Q: The target is a DUF222 domain-containing protein from a Deltaproteobacteria bacterium, possibly just one domain of it.

Target sequence: MPGSLFERAMVFDAQAIFANLAEKERLRGHHTAEGRAIRTLSRALQGWASGTLGSLDVIAMCDQAIEDWLKAKLKVSAWSPASVRRLLTTAAAAEVLSQREAACLQKTTDLRSHGAVETITREDVNTALLSAIEIIESRW

Starting nanobody, numbered sequentially rather than by an antibody scheme: QVQLVESGGGLVQPRGSLRLSCAASGFTFSTRSMSWYRQAPGKEREMVSTIGFLSIGANYSDSVKGRFTISRDNAKNTVYLHMNSLKPEDTAVYYCNAGFYPGIPWGQGTQVTVSS

A model of the two together, with the target as the first chain:
């Protein structure tokens, strides 16, 4: 996982990432699970870049977006009690995600579940946010 | 000013291999997902593969999965398509572009012809 590359990419051009997410949300539709996941990530990026959202808020939003997206991709009910960790395991076994992609997203779930405010770094948040964006955005 | 230049196409026999390149300039390459598309005569342009800007995620159409590999080098502003086990139905002009973000003009493309 290229943590320092994530940090540099975020610093260089958040505007380009935001513009691409806005287009992707439009293509997926506002009221679809995929569109909602993309909108949540877009709002998290905006709040993180502007300083209006804290680390725990951004992590929670990333975790929620991953959950919504996975449930849609796996055709699982939005009300399913399955954890994001279990959904990621299922997605990797079903080859909806590669093992590398699932591992990247599991870091977000781990931070959501076990992260303490004093242990979550800015790099952790950037990694969680940018990896979720890349993985979800790169699919058509 | 924005430019995409595809190269590496050619005539190849079935089951052969090719490596396509796409050099990008005039936009911030390192924050854009990049995609390969292809267009056979008389058909619509179709997406073949996409790679995320951090190279964590890569996706393929069912027709090329397992045979083609997309990669990128952000230091060179270049995206690649490694094509193995080529089939006659892979014959097309291949184009790169910046994922789903509109406004990047298409390049000239590079012709791939697979014939025995």
């Amino acid at each position: 996982m290229p943590g320092s590359l994530f940090e540099r990419a975020m610093v260089f051009d958040a505007q380009a990432i935001f513009a691409n997410l806005a287009e992707k949300e439009r293509l997926r539709g506002h009221h679809t699970a995929e569109g909602r996941a993309i909108r949540t990530l877009s709002r998290a990026l905006q709040g993180w870049a502007s300083g209006t959202l804290g680390s725990l808020d951004v992590i929670a939003m990333c975790d929620q977006a991953i959950e919504d997206w996975l449930k849609a991709k796996l055709k699982v009910s939005a009300w399913s009690p399955a954890s994001v960790r279990r959904l990621l395991t299922t997605a990797a076994a079903a080859e909806v995600l590669s093992q590398r992609e699932a591992a990247c997203l599991q870091k977000t779930t781990d931070l959501r579940s076990h992260g303490a405010v004093e242990t979550i770094t800015r790099e952790d948040v950037n990694t969680a946010l940018l990896s979720a964006i890349e993985i979800i955005e790169s699919r058509w | 000013q924005v430019q995409l230049v595809e190269s590496g196409g050619g005539l190849v026999q079935p089951r052969g291999s090719l490596r396509l390149s796409c050099a990008a300039s005039g936009f911030t390459f390192s924050t854009r997902s990049m995609s390969w598309y292809r267009q056979a005569p008389g058909k619509e342009r179709e997406m073949v593969s996409t790679i995320g800007f951090l190279s964590i995620g890569a996706n393929y159409s069912d027709s090329v999965k397992g045979r083609f590999t997309i990669s990128r080098d952000n230091a060179k502003n270049t995206v690649y398509l490694h094509m193995n086990s080529l089939k006659p139905e892979d014959t097309a002009v291949y184009y790169c572009n910046a994922g789903f973000y509109p406004g990047i003009p298409w390049g000239q493309g590079t012709q791939v012809t697979v014939s025995s």

Where does the binder sit?

A: On a largely helical surface. Its CDR2 lies along the target helix around E134, with backbone hydrogen bonds to that glutamate. CDR1 reaches target D13 and E137, and CDR3 meets the stretch from A19 to L27. All structures and binding effects here are computed, not measured.

Q: Is the CDR3 mutation Y101R predicted to strengthen binding?

A: No, predicted binding stays about the same. The tyrosine rests against target A19, while arginine only grazes A19, N20 and E23, suggesting that this position contributes little. The starting design remains the current lead.

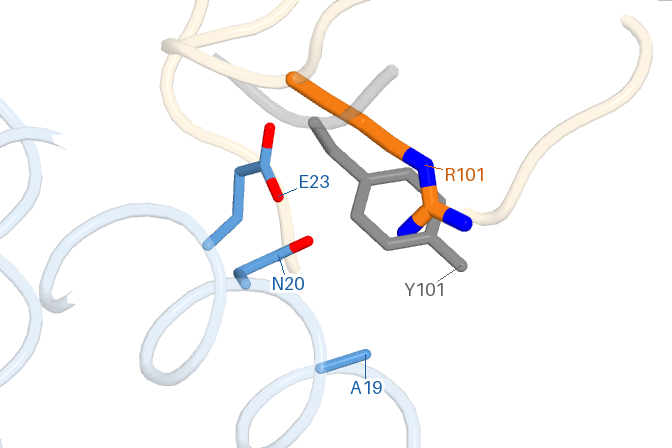
Y101R near target A19, N20 and E23, with the old side chain gray, the new one orange and target residues blue. Each close-up shows one of several predicted models, with close polar atoms joined by dashes; only those that persist from model to model count as bonds in the text.

Q: Does S33Y+L54N+G57L+F100R weaken or strengthen the modelled association?

A: Weakens it greatly, leaving no reliable binding mode. The mutant replaces the serine that hydrogen-bonds to target E137, the leucine against L130 and E134, and the phenylalanine against K24 and L27, and adds bulk beside E134. Arginine near a lysine could be unfavorable, but no single cause stands out.

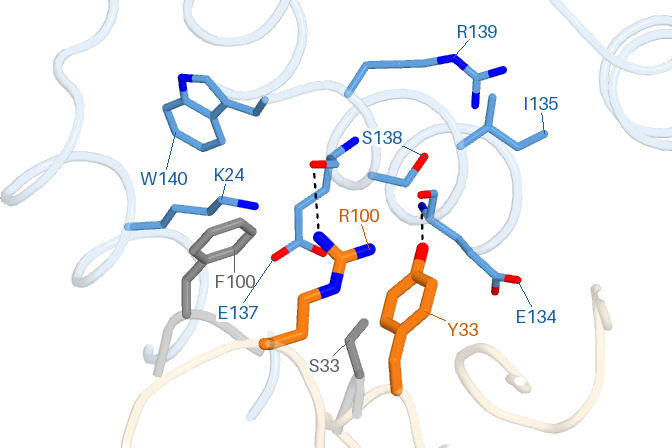
F100R and S33Y with target K24, E134, I135 and E137 to W140.

Q: Say whether I56V+Y101F raises predicted binding.

A: It doesn't; it lowers it sharply, and the binder's placement becomes uncertain. In CDR2, I56 nestles among target E101, C104, S131, E134 and I135. Since position 101 tolerates arginine, the shorter valine is the likelier culprit, though it is not tested alone.

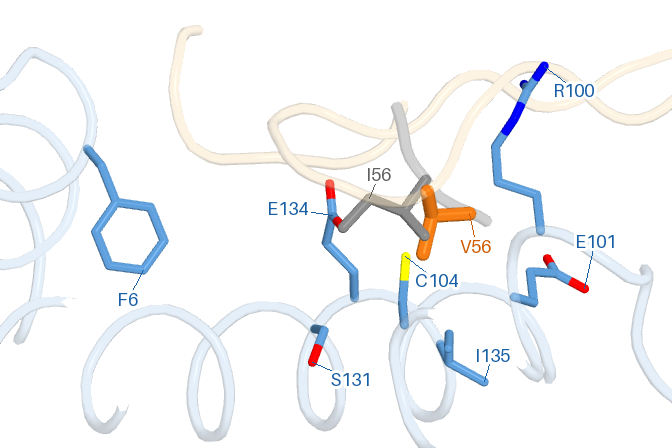
I56V among target F6, R100, E101, C104, S131, E134 and I135.

Q: Tag the prediction for G52T+F53L+N59H+Y101N: better, worse or tie.

A: Much worse, with no dependable model of the complex. In CDR2, F53 lies against target I133 and E134, N59 hydrogen-bonds to S138, and G52 skims E134 and S138. Lost packing, lost hydrogen bonds or crowding could each contribute.

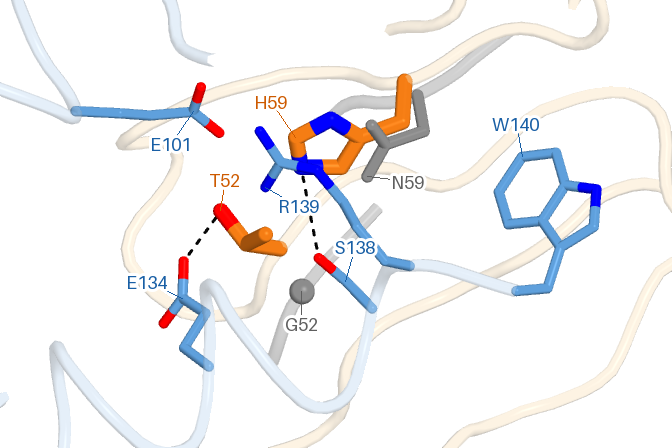
N59H and G52T beside target E101, E134, S138, R139 and W140.

Q: Is T31S+S55G+G57M+F100W expected to strengthen binding?

A: Yes, it strengthens predicted binding and becomes the current lead. In CDR1, S31 keeps contact with target D13, gaining a hydrogen bond to its backbone and contact with I17. The backbone of G55 now bonds to target R100 as well as E134. M57 adds packing against target E101, E134 and S138, while W100 keeps K24 and trades L27 for W140.

Elsewhere, binder S33 and T50 gain hydrogen bonds to target S138 and W140 respectively, and some packing on A19, S138 and R139 is lost. The credit belongs to the whole set.

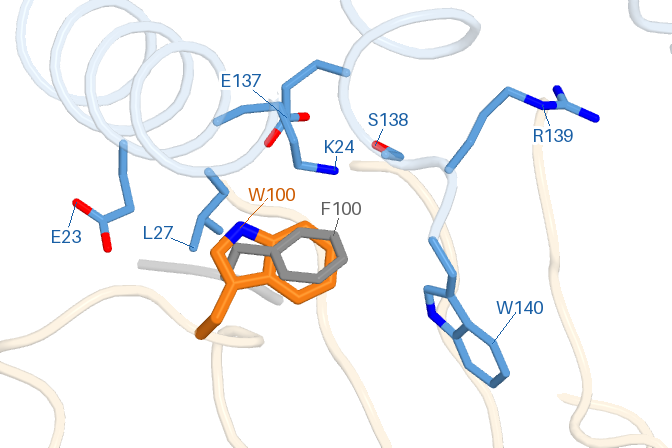
F100W with target E23, K24, L27 and E137 to W140.

Q: Does G52D+L54F weaken or strengthen the predicted association?

A: Weakens it severely, and no convincing complex emerges. Binder L54 fits against target L130, S131 and E134, where a ring may be too bulky. Aspartate at 52 would also put negative charge near target E134.

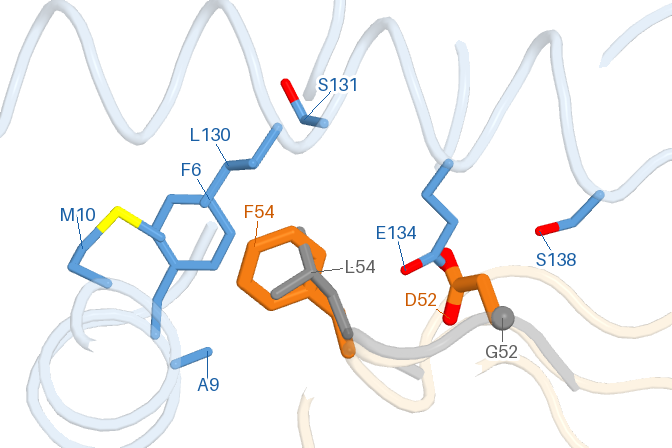
L54F and G52D overlaid on the current lead's pose, with target F6, A9, M10, L130, S131, E134 and S138.

Q: Say whether S31D+I56V+M57T+Y101L raises computed binding.

A: It doesn't; it lowers it greatly, and the binder shifts. D31 keeps target I17 but loses D13, plausibly through charge repulsion. V56 no longer reaches target S131. T57 gains a hydrogen bond to target E101 but gives up packing there and on S138, while L101, like the tyrosine, just brushes N20. The hydrogen bonds from binder S33 and T50 to target S138 and W140 also disappear.

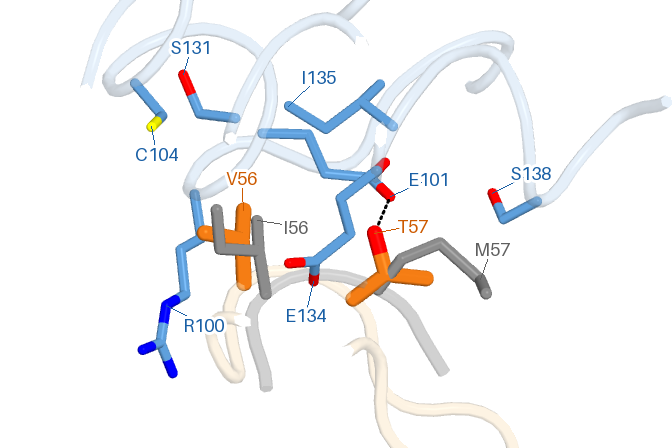
I56V and M57T amid target R100, E101, C104, S131, E134, I135 and S138.

Q: Tag L54F alone as predicted: better, worse or tie.

A: Far worse, without a credible binding mode. The leucine's spot against target L130, S131 and E134 apparently cannot take a larger, rigid ring. This could account for the G52D+L54F result by itself, leaving the effect of G52D unknown.

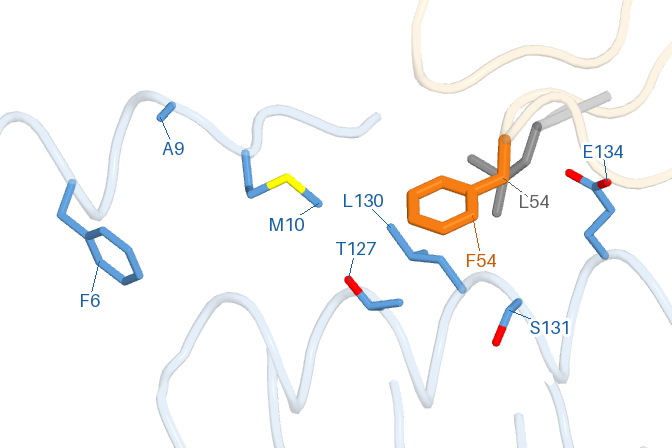
L54F near target F6, A9, M10, T127, L130, S131 and E134.

Q: Does I56F+W100F strengthen binding in the model?

A: No, modelled binding gets much weaker and the placement is unreliable. Binder position 100 gives up the tryptophan touching target K24 and W140, but the starting design docks with phenylalanine there. Suspicion therefore falls more on forcing a ring into the isoleucine's niche by target C104 and I135.

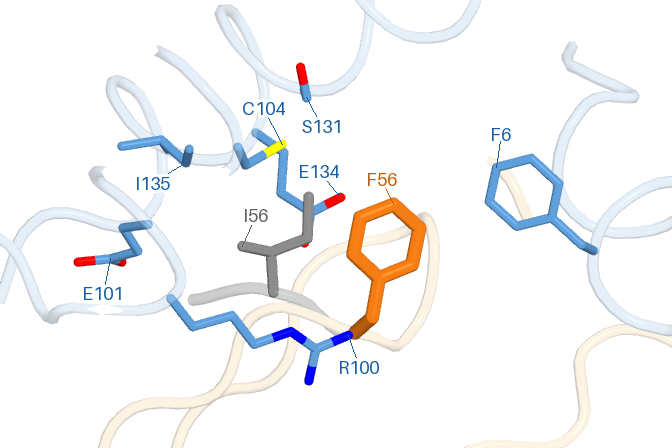
I56F surrounded by target F6, R100, E101, C104, S131, E134 and I135.

Q: Is F53D+G55P expected to weaken or strengthen the association?

A: To weaken it drastically, with no trustworthy docking. In the current lead, F53 covers target I17, L130, I133 and E134, a mostly greasy and partly acidic patch ill suited to aspartate. G55 bonds through its backbone to target R100 and E134, whereas proline lacks an amide hydrogen and constrains the loop. Either mutation could be responsible.

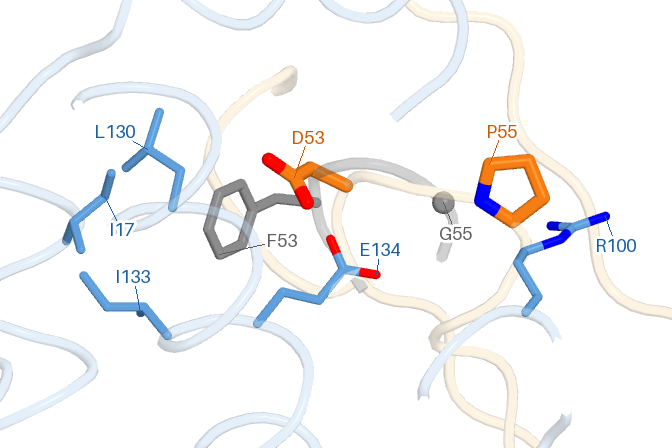
F53D and G55P overlaid on the current lead's pose, with target I17, R100, L130, I133 and E134.

Q: Say whether S31Q raises predicted binding.

A: It doesn't; it lowers it steeply, and the binder finds no well-defined position. Serine tucks against target D13 and I17 and hydrogen-bonds to the D13 backbone. Threonine also fits here in the starting design, so glutamine is probably too long.

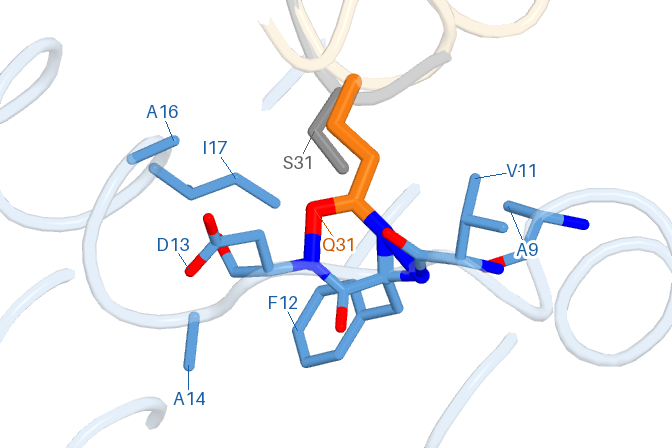
S31Q beside target A9, V11 to A14, A16 and I17.

Q: Tag the computed outcome of R32D+I56T: better, worse or tie.

A: Much worse, with the docking in doubt. R32 in CDR1 only skims target A16 and N20, so little direct contact is at stake, although its charge reverses. Threonine at 56 is shorter and more polar than isoleucine, probably a poor match for target C104 and I135.

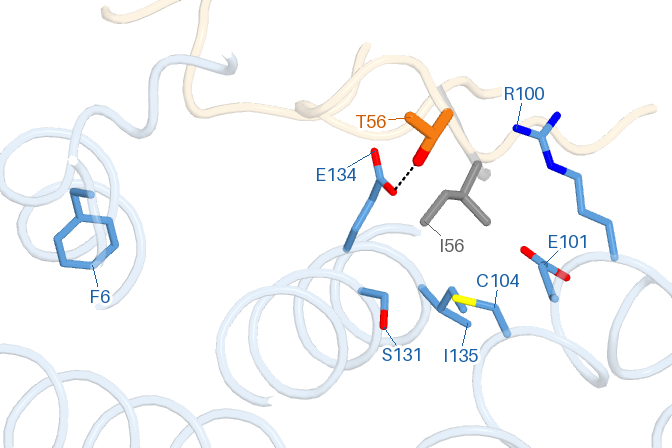
I56T with target F6, R100, E101, C104, S131, E134 and I135.

Q: Is R32K+G52S+I56G+Y101F predicted to strengthen binding?

A: No, predicted binding gets far weaker, and no reliable complex forms. Binder R32, G52 and Y101 make only glancing contact, whereas I56G removes the whole side chain lodged between target E101 and I135. That vacancy is a plausible cause, though not an isolated one.

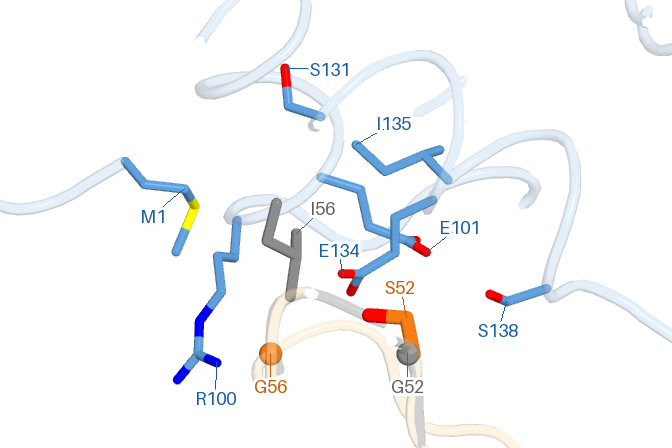
I56G and G52S overlaid on the current lead's pose, with target M1, R100, E101, S131, E134, I135 and S138.

Q: Does M57S weaken or strengthen the modelled association?

A: Strengthens it, and this mutant becomes the current lead. Methionine lies against target E101, E134 and S138; serine instead hydrogen-bonds to E101, S138 and R139, keeping the backbone bond to E134. Binder N59 gains a bond to the target's S138 backbone, while binder S33 loses its bond to that residue.

A small hydroxyl seems to suit these polar surroundings. Threonine also bonds to target E101, but its companion mutations obscure its effect.

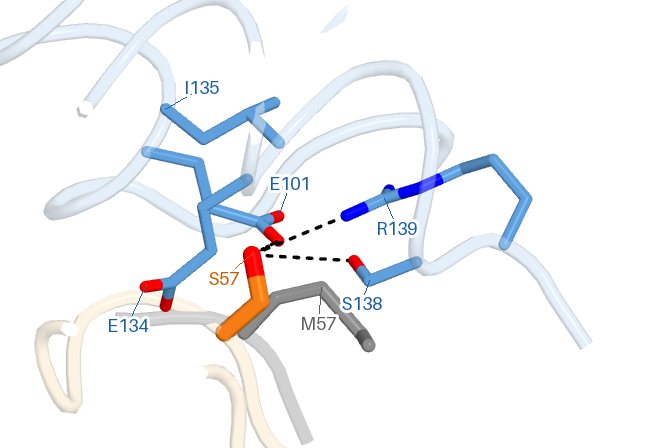
M57S near target E101, E134, I135, S138 and R139.

Q: Say whether G52R+I56Y raises expected binding.

A: It doesn't; it lowers it greatly, leaving the placement unresolved. Arginine might seem a partner for target E134, but the glycine it replaces may leave little room. Tyrosine likewise could overfill the isoleucine's niche by target C104 and I135.

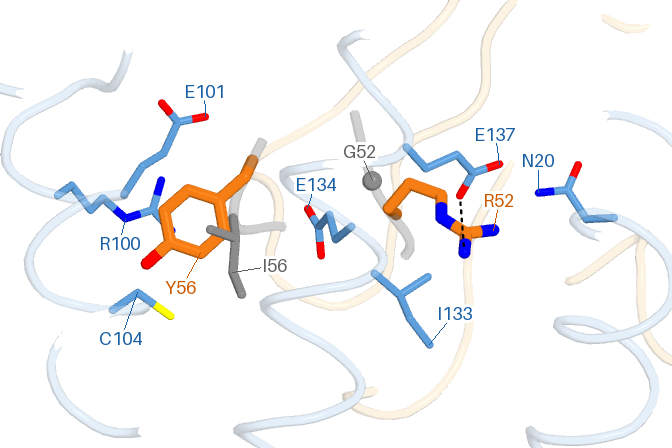
I56Y and G52R with target N20, R100, E101, C104, I133, E134 and E137.

Q: Tag the prediction for S31G+G52R+I56L+N59Y: better, worse or tie.

A: Far worse, with no dependable binding mode. The mutant removes the serine side chain against target D13, adds bulk near E134, and replaces the asparagine that bonds to the S138 backbone and touches W140. Leucine matches isoleucine in size but branches differently; whether that matters cannot be separated from the rest.

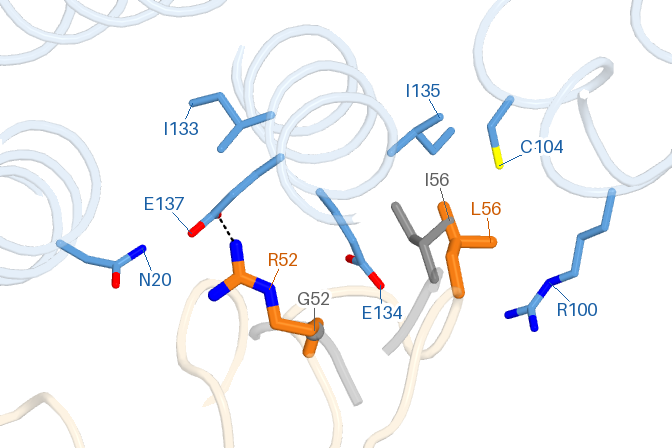
I56L and G52R among target N20, R100, C104, I133, E134, I135 and E137.

Q: Is R32A+S33D predicted to strengthen binding?

A: Yes, it strengthens predicted binding and becomes the current lead. In CDR1, alanine gives up the arginine's faint contact with target D13 and A16. S33 only grazes target E137, whereas D33 hydrogen-bonds to N20 and forms a salt bridge with K24, apparently outweighing the nearby like charge of E137. Binder W100 gains packing on target N20, and S57 loses its bond to R139. The new contacts point to D33, but R32A may contribute too.

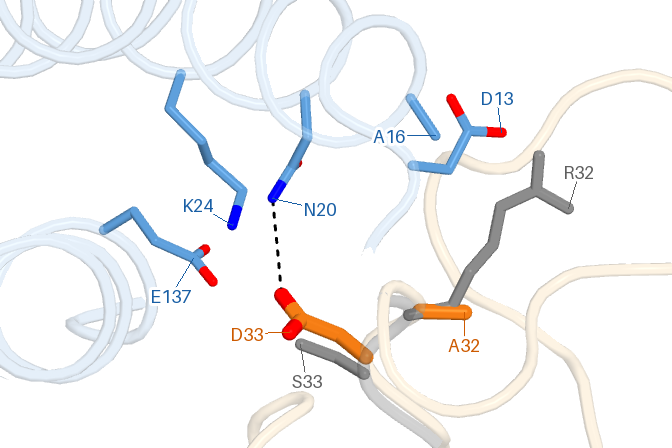
S33D and R32A with target D13, A16, N20, K24 and E137.

Q: Which design is best overall?

A: That current lead, which carries T31S+R32A+S33D+S55G+G57S+F100W relative to the start. Its predicted binding is far better, and its interface is modelled with confidence.

Final sequence: QVQLVESGGGLVQPRGSLRLSCAASGFTFSSADMSWYRQAPGKEREMVSTIGFLGISANYSDSVKGRFTISRDNAKNTVYLHMNSLKPEDTAVYYCNAGWYPGIPWGQGTQVTVSS

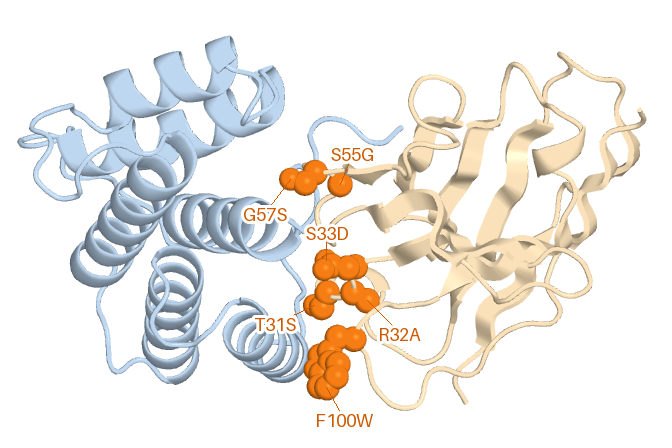
The whole final complex, with the target pale blue, the binder pale orange and side chains that differ from the start as orange spheres.

Q: What does this target want from a binder?

A: The predictions favor a CDR2 whose backbone, from 53 to 57, hydrogen-bonds to target E134, framed by well-fitted hydrophobic side chains: F53 on target I17, L130 and I133, L54 on L5 and L130, and I56 by C104 and I135. They favor a small polar residue at 57, with serine bonding to target E101. The best design also has G55 reaching target R100 and N59 bonding to the S138 backbone.

In CDR1, they favor a small hydroxyl side chain at 31 against target D13 and, alongside A32, an aspartate at 33 facing N20 and K24. In CDR3, W100 packs on target A19 and N20, while position 101 looks more tolerant.

The clearest things to avoid are phenylalanine at 54 and glutamine at 31, each predicted to be very damaging alone. Every mutant replacing G52 or I56 also fares much worse, but always with other mutations present, so keeping those two is a sensible but less certain inference.